# Editing a nanobody against a tail assembly chaperone

The target is a tail assembly chaperone: MREFTTSAKVAQQAGDGNKLPDVKFKLDKVEMTCRAPKDAQLAYLVAAASTSRTQEDQVAAVLDFFEQTLDPMSLRVFRKRLLDTDDEFDFSDAMGIFTHVVEEWSARPTGSGSDS

The starting nanobody, numbered sequentially along its chain: QVQLQESGGGLVQPGGSLRLSCAASGFTFSIAVMGWFRQAPGKEREFVAASLLGGLSTNYADSVKGRFTISTDNAKNTVYLQMNSLNSGDTAVYYCAAKKSLRGLRYRPEDYDYWGQGTQVTVSS

Predicted starting complex, target first:
Amino acid sequence: MREFTTSAKVAQQAGDGNKLPDVKFKLDKVEMTCRAPKDAQLAYLVAAASTSRTQEDQVAAVLDFFEQTLDPMSLRVFRKRLLDTDDEFDFSDAMGIFTHVVEEWSARPTGSGSDS
Amino acid sequence: QVQLQESGGGLVQPGGSLRLSCAASGFTFSIAVMGWFRQAPGKEREFVAASLLGGLSTNYADSVKGRFTISTDNAKNTVYLQMNSLNSGDTAVYYCAAKKSLRGLRYRPEDYDYWGQGTQVTVSS
């Protein structure tokens, strides 16, 4: 029987190539956190998007993103508002949040704080 | 190892349209970003557009926003760039590029792991 052992946790490893940062944002007055995804979660989301044939499939992929990345308290707030018929928070707002979070991960300069 | 192959370049009149394709092959799993860059003679390679996470997020350079659209056919590992309302400033060699990670900058060529050979787009005046 072949044995597989999980790698030692490297959460304390610093320097270039370390993990993406968590992203914090406010939904109205509530602080929300998207936790940095590991590579397996990103690959899963890319694979889910690769089977998308309809707008409904793309909506499902974005919601799966939030299920995997929002911390537990943030996810409860997100789902409660999104599924409340009387709440104005809707999928277009969720898309805006998704775009912001991915922007923070893919366009955020490291260590640069000077005016342009 | 990932290979990228562009196609669809050519000569077009101002105001015209072209559609570029980029087919990816090899070990394409975990490619997080597919991007388009362009380089005019004597200029540095500049960002045009990116598709992130299999097309769930897209971004454009300001100079092409509203005229260019990036899209994907993930079943074919292919990314498209639809270019409309072309003008002489769009004349360049267009390159497809891929990143394995979201880390780094989507608009910086140095952060991309794989590159195609380029396809020429010429907008005649």
């Amino acid at each position: 029987m072949r044995e597989f052992t999980t790698s030692a946790k490297v959460a304390q490893q610093a320097g270039d190539g370390n993990k993406l940062p968590d992203v914090k944002f406010k939904l109205d007055k509530v602080e929300m956190t998207c936790r940095a995804p590991k590579d397996a979660q990103l690959a899963y989301l890319v694979a889910a998007a690769s089977t998308s044939r309809t707008q409904e499939d793309q909506v499902a992929a974005v919601l799966d993103f939030f299920e995997q990345t929002l911390d537990p308290m943030s996810l409860r707030v997100f789902r409660k508002r999104l599924l409340d018929t009387d709440d104005e928070f809707d999928f277009s707002d969720a898309m805006g949040i998704f775009t912001h979070v991915v922007e923070e991960w893919s366009a955020r300069p490291t260590g640069s704080g000077s005016d342009s | 190892q990932v290979q990228l192959q562009e196609s669809g370049g050519g000569l077009v009149q101002p105001g015209g349209s072209l559609r570029l394709s980029c087919a990816a092959s090899g070990f394409t799993f975990s490619i997080a970003v597919m991007g388009w860059f362009r380089q005019a003679p004597g200029k540095e390679r500049e960002f045009v557009a990116a598709s992130l996470l299999g097309g769930l997020s897209t971004n454009y350079a300001d100079s092409v926003k509203g005229r260019f659209t990036i899209s994907t056919d993930n079943a074919k590992n292919t990314v498209y760039l639809q270019m409309n309302s072309l003008n002489s400033g769009d004349t360049a060699v267009y390159y497809c590029a891929a990143k394995k990670s979201l880390r780094g900058l989507r608009y910086r060529p140095e952060d991309y792991d794989y590159w195609g050979q380029g396809t020429q787009v010429t907008v005649s005046s």

Nothing here was tested at the bench, so every structure and every effect on binding is a model's prediction.

1. Q: What does R103L/L105Q do to the binder's CDR3? A: It is predicted to be harmful. The edits swap a positive charge for a hydrophobic side chain, and a leucine for a polar one. Neither this variant nor the starting design can be placed reliably on the target, so contacts offer no explanation. The starting design remains the parent sequence.

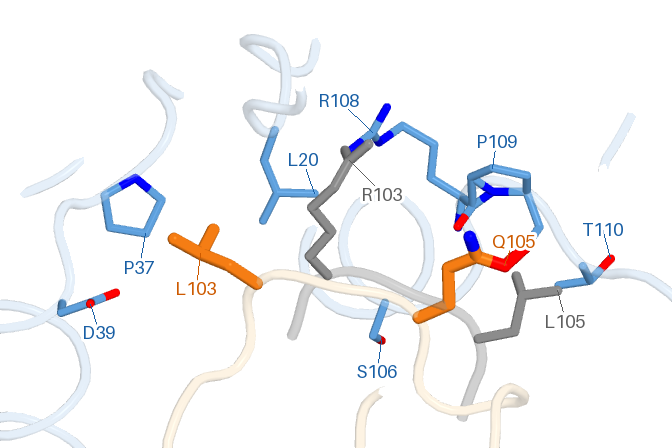
R103L/L105Q near target L20, S106, R108 and P109, with old side chains in gray, new ones in orange and target residues in blue. Here and below, any dashes link polar atoms that lie close in one sampled model; the discussion ignores those that don't recur across predictions.

2. Q: What about A32L/R103L, in CDR1 and CDR3? A: This pair is predicted to be helpful, and it becomes the parent sequence. The binder now has a defined position, with its L103 resting against target N18 and L20 and its L32 grazing target L42 and V46. The added hydrophobic surface may help seat it, though the edits' separate shares are unknown.

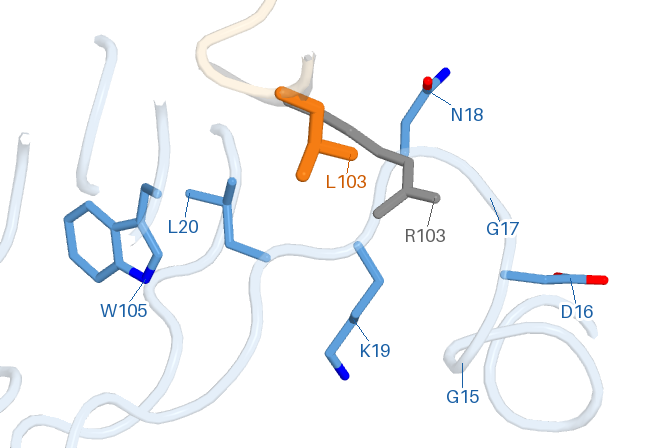
R103L beside target N18, K19, L20 and W105.

3. Q: How does I31L/S57P/Y107W, with an edit in each CDR, fare? A: The prediction is strongly harmful, and the binder loses its settled position. In the parent sequence, I31 brushes target V46, S57 brushes target V102, and Y107 lies against target P109. Proline may constrain CDR2, or tryptophan may be too bulky, but no single edit can be blamed.

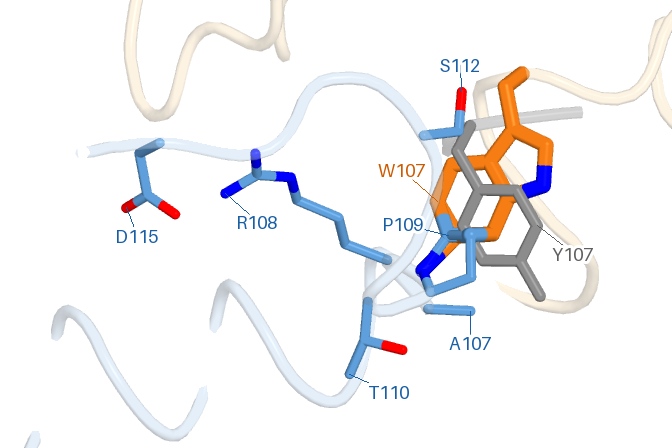
Y107W near target A107, R108, P109 and T110.

4. Q: What happens with L52V/G104A/Y107D? A: It is predicted to be very harmful, leaving no dependable pose. Binder L52 in CDR2 had rested on target V102, which the shorter valine may struggle to reach. In CDR3, G104 had skimmed target S106 and A107, where alanine could restrict the backbone, and Y107 had covered target P109. The parent sequence stays.

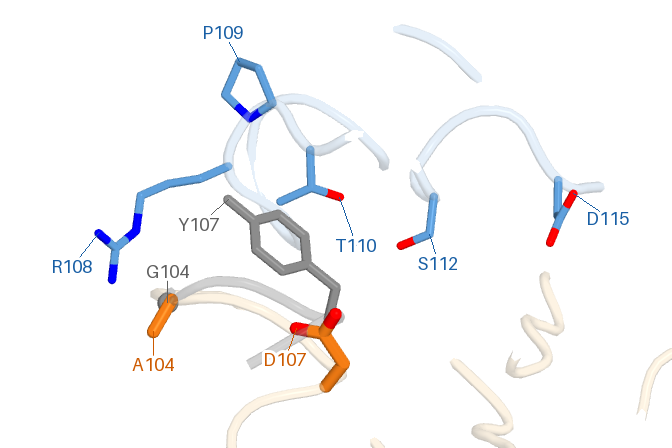
G104A/Y107D near target R108, P109 and T110.

5. Q: And Y107D/D111T, both in CDR3? A: The model predicts a helpful change, and both edits are kept. Contacts do not explain the gain. Binder position 107 gives up target P109, position 111 has no lasting contact before or after, and binder N59 loses a hydrogen bond to target E103. The tyrosine is evidently dispensable, so Y107D alone is unlikely to account for variant 4.

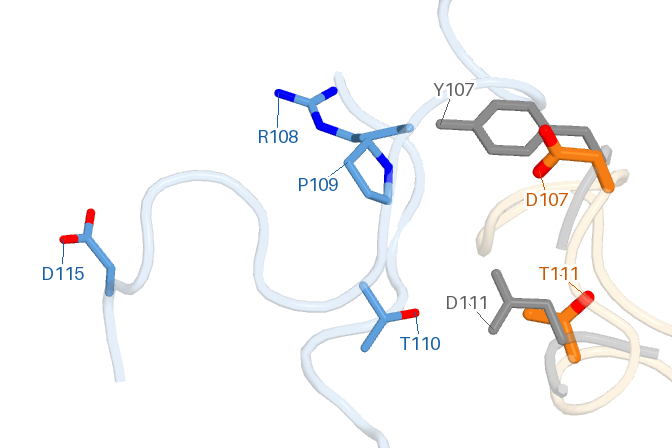
Y107D/D111T with target R108, P109, T110 and D115.

6. Q: What follows from F29G/L53V/R106V? A: A large harmful effect is predicted, with no reliable placement. Binder F29 in CDR1 had only grazed target A43, but L53 in CDR2 had nestled among target V46, F98 and V102. Binder R106 in CDR3 had made a salt bridge with target E103 and a hydrogen bond to target S106. Valine's side chain can do neither, and it also shortens the hydrophobic reach at 53, so either loss could matter.

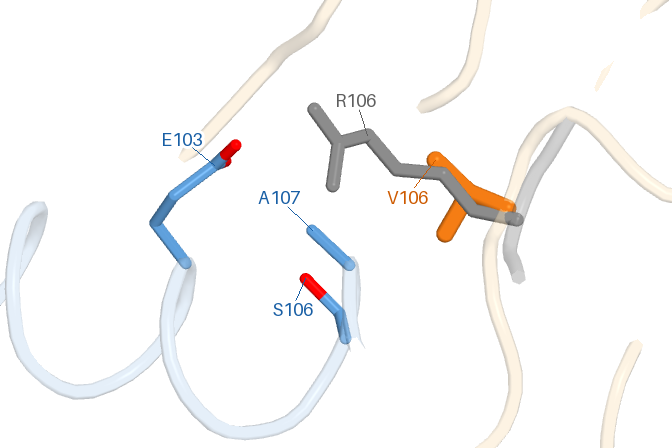
R106V laid onto the earlier design's pose, near target E103, S106 and A107.

7. Q: Where does S57R/L102R/L105A lead? A: It is predicted to be severely harmful, and the pose becomes uncertain. Binder L102 had sat against target L20, L42 and W105, a greasy patch that probably suits a charged arginine poorly. The variant also enlarges binder S57, which had lightly touched target T99 and V102, and trims binder L105, which had lain along target A107, R108 and P109.

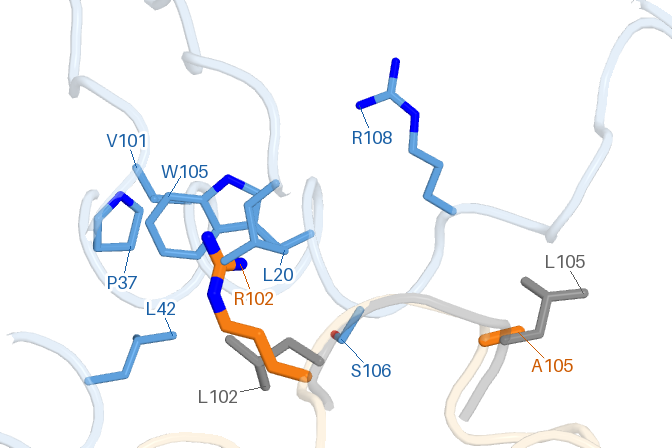
L102R/L105A laid onto the earlier design's pose, near target L20, L42, W105 and R108.

8. Q: How does the binder respond to L56G/L103F? A: The pair is predicted to be highly harmful, with no trustworthy pose. Binder L56 in CDR2 had filled a mostly hydrophobic site formed by target L45, A49, Q58, V62 and F98, which glycine would leave empty. Binder L103 had lain against target N18, K19 and L20, where a rigid ring may fit awkwardly. Both explanations are plausible.

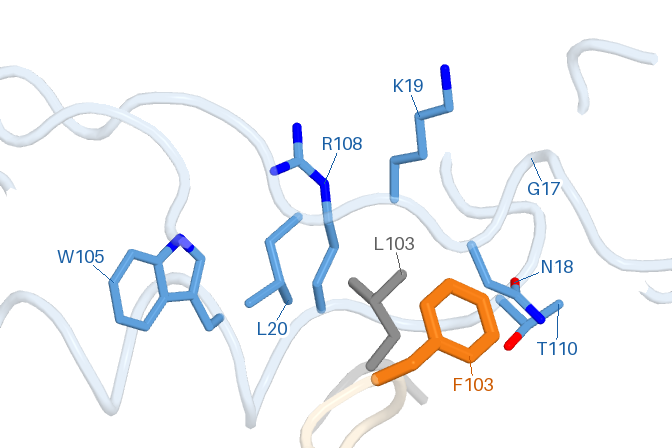
L103F laid onto the earlier design's pose, near target N18, K19, L20 and W105.

9. Q: What if L32A/L103R restores two starting residues? A: The reversal is predicted to be very harmful. Binder L32 had rested on target L42, and binder L103 on target N18, K19 and L20. Without these leucines the model again cannot place the binder with confidence. This mirrors variant 2, and again the two positions cannot be separated.

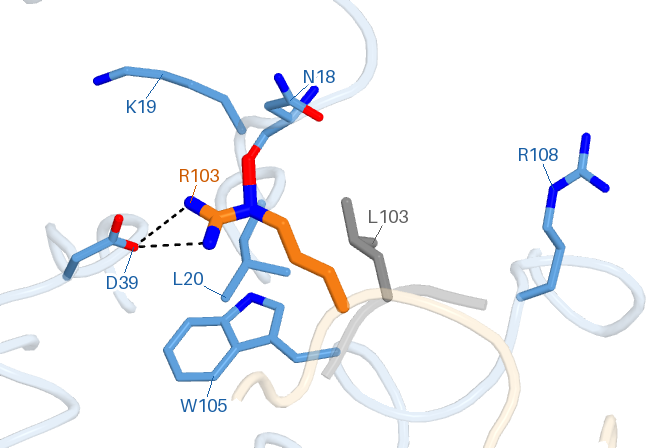
L103R near target N18, K19, L20 and W105.

10. Q: What comes of G54A/K100T/L105Q? A: These edits are predicted to be helpful and enter the parent sequence. In CDR2, G54 had only brushed target A49, whereas alanine's methyl group sits against target A49 and S50 and may improve the fit. In CDR3, position 100 has no stable contact either way, and Q105 keeps target R108 while releasing target A107 and P109. L105Q also appeared in variant 1, so its own effect is unclear.

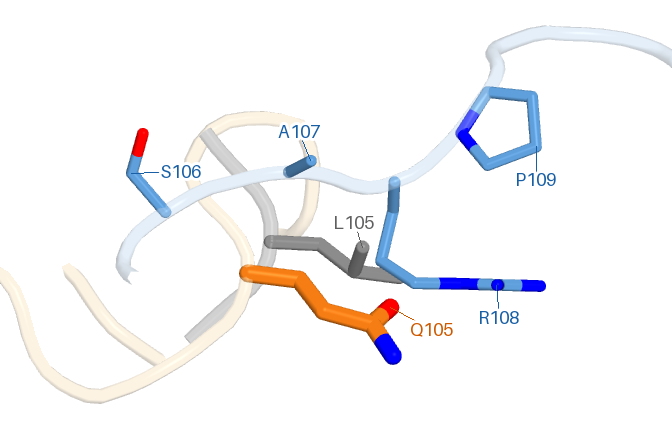
L105Q beside target S106, A107, R108 and P109.

11. Q: What does L103R/Q105G do in CDR3? A: Helpful is the prediction, and this becomes the parent sequence. Like the leucine, binder R103 lies against target N18 and L20, but it also reaches target P21 and hydrogen bonds to the backbone of target K19. Binder G105 trades firm contact with target R108 for light touches from target S106 to P109. Binder S101 now meets target N18, and binder D107 forms a salt bridge with target R108, although the binder's own R108 also comes close to that positive charge. Glycine may let the loop resettle. Unlike in variant 9, R103 is accompanied by binder L32, so its value may depend on context.

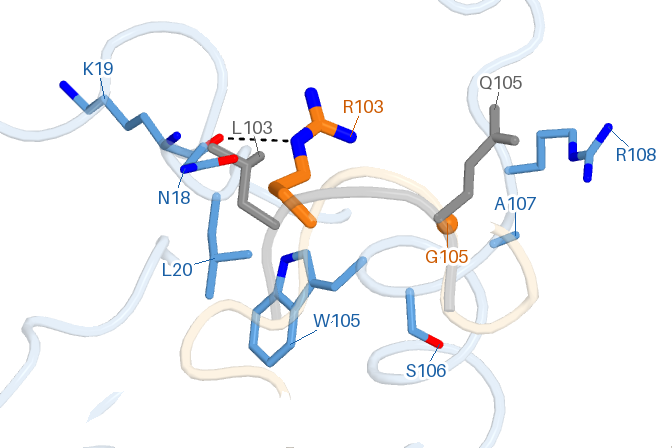
L103R/Q105G with target N18, K19, L20, S106 and R108.

12. Q: How does S57G/L102I compare? A: It is predicted to be harmful. Binder I102 keeps the leucine's contacts with target L20 and W105, while G57 loses the serine's faint touch on target V102. Elsewhere, binder L53 leaves target V102 and binder S101 leaves target N18. A more flexible CDR2 or the different branching of isoleucine may shift these neighbors. Neither edit is kept.

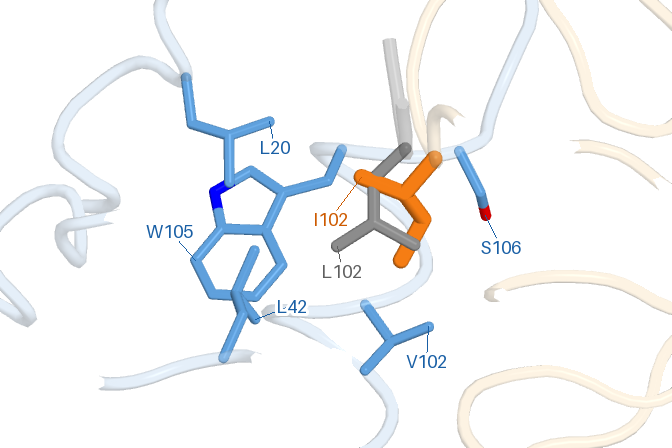
L102I among target L20, L42, V102 and W105.

13. Q: What is the effect of L32K/R106P? A: A harmful one is predicted. Binder K32 sits more firmly against target L42 than the leucine did, but P106 merely grazes target S106. Lacking both a charge and a backbone NH, proline gives up arginine's salt bridge to target E103 and its hydrogen bonds to target S106. Binder G105 gains a backbone hydrogen bond to that serine, and binder L56 reaches target V62. These gains seem insufficient, since binder L53, S101 and D107 also lose their links to target V102, N18 and R108, respectively.

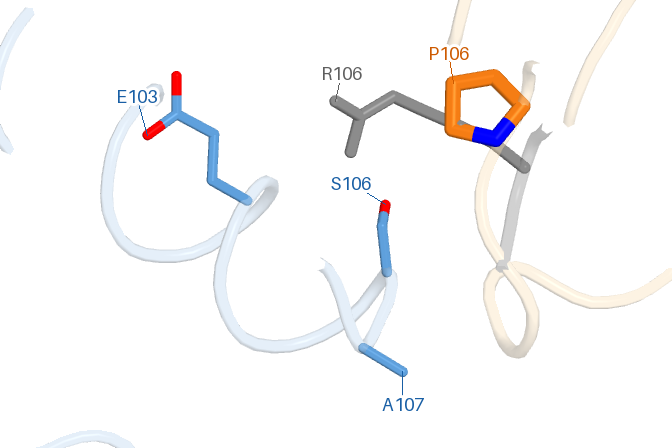
R106P beside target E103, S106 and A107.

14. Q: How about L56F/R106K/R108P? A: The set is predicted to be strongly harmful. Binder F56 keeps the leucine's partners and adds target V62 and M95, while binder P108 still touches target R108 without the like charge. However, binder K106 retains only the backbone hydrogen bond to target S106, losing the other bond to it and the salt bridge to target E103. Binder A54 also leaves target A49, and binder R103 leaves target P21. Lysine may lack the reach and geometry needed here, though the ring at 56 or the proline could contribute.

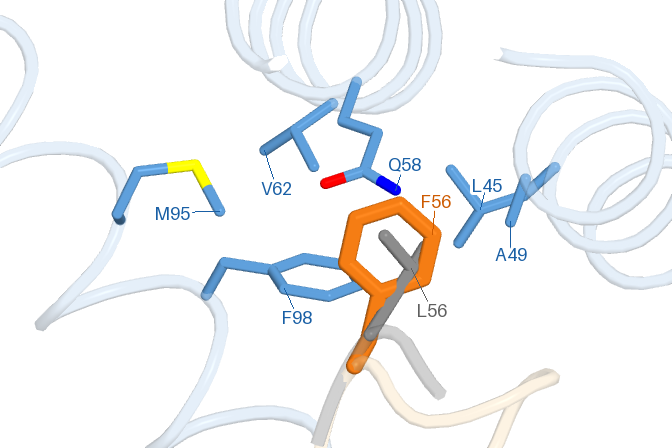
L56F among target L45, A49, Q58, V62, M95 and F98.

15. Q: What does R103K/G105L/R108E bring to CDR3? A: The model predicts it to be harmful. Binder E108 turns a like-charge encounter with target R108 into a salt bridge, L105 leans on target A107 and R108, and binder N59 regains its hydrogen bond to target E103. But binder K103 touches only target G17 and N18, giving up L20, P21 and the bond to the K19 backbone, and binder S101 loses target N18. Those losses may outweigh the new charge pair, so the parent sequence stands.

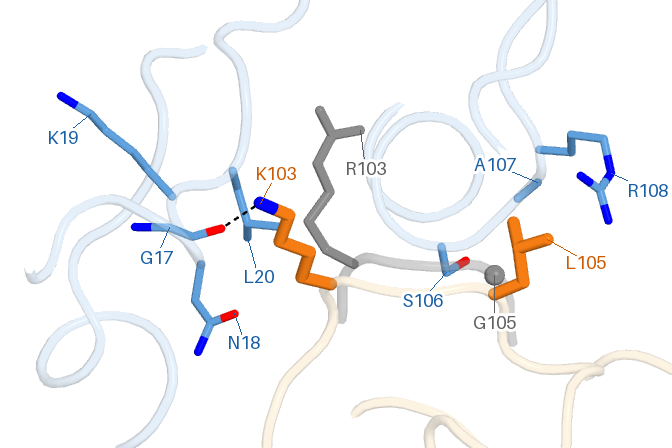
R103K/G105L near target G17, N18, K19, L20, A107 and R108.

The best design is variant 11, which has a confidently modelled interface and is predicted to be far better than the start. It carries A32L/G54A/K100T/L105G/Y107D/D111T, with position 103 back to arginine.

Its sequence: QVQLQESGGGLVQPGGSLRLSCAASGFTFSILVMGWFRQAPGKEREFVAASLLAGLSTNYADSVKGRFTISTDNAKNTVYLQMNSLNSGDTAVYYCAAKTSLRGGRDRPETYDYWGQGTQVTVSS

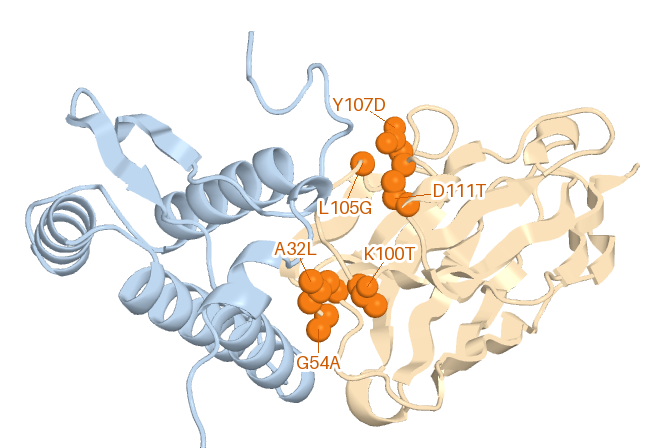
The final complex, with the target in pale blue, the binder in pale orange and side chains that differ from the start as orange spheres.

The predictions favor a hydrophobic CDR2 laid against the target's helices. Binder L52 and L53 cover target V102, with L53 also on target V46, and binder L56 fills the site at target L45, A49, Q58 and F98. The small binder A54 fits against target A49 and S50, and framework N74 also meets that serine. In CDR1, leucine is favored at 32 despite its modest contact.

In CDR3, they favor leucine at 102 against target L20 and W105, and arginine at 106 for target E103 and S106. With glycine at 105, binder R103 spans target N18 to P21, binder S101 meets target N18, and binder D107 pairs with target R108.

The predictions argue against shrinking the CDR2 leucines, putting a charge at binder 102, or replacing binder R106 or R103 with lysine. Any variant that replaces R106 fares worse, and extra contacts or a new salt bridge elsewhere do not ensure a gain. Because every variant combines edits, these preferences for single positions remain inferences.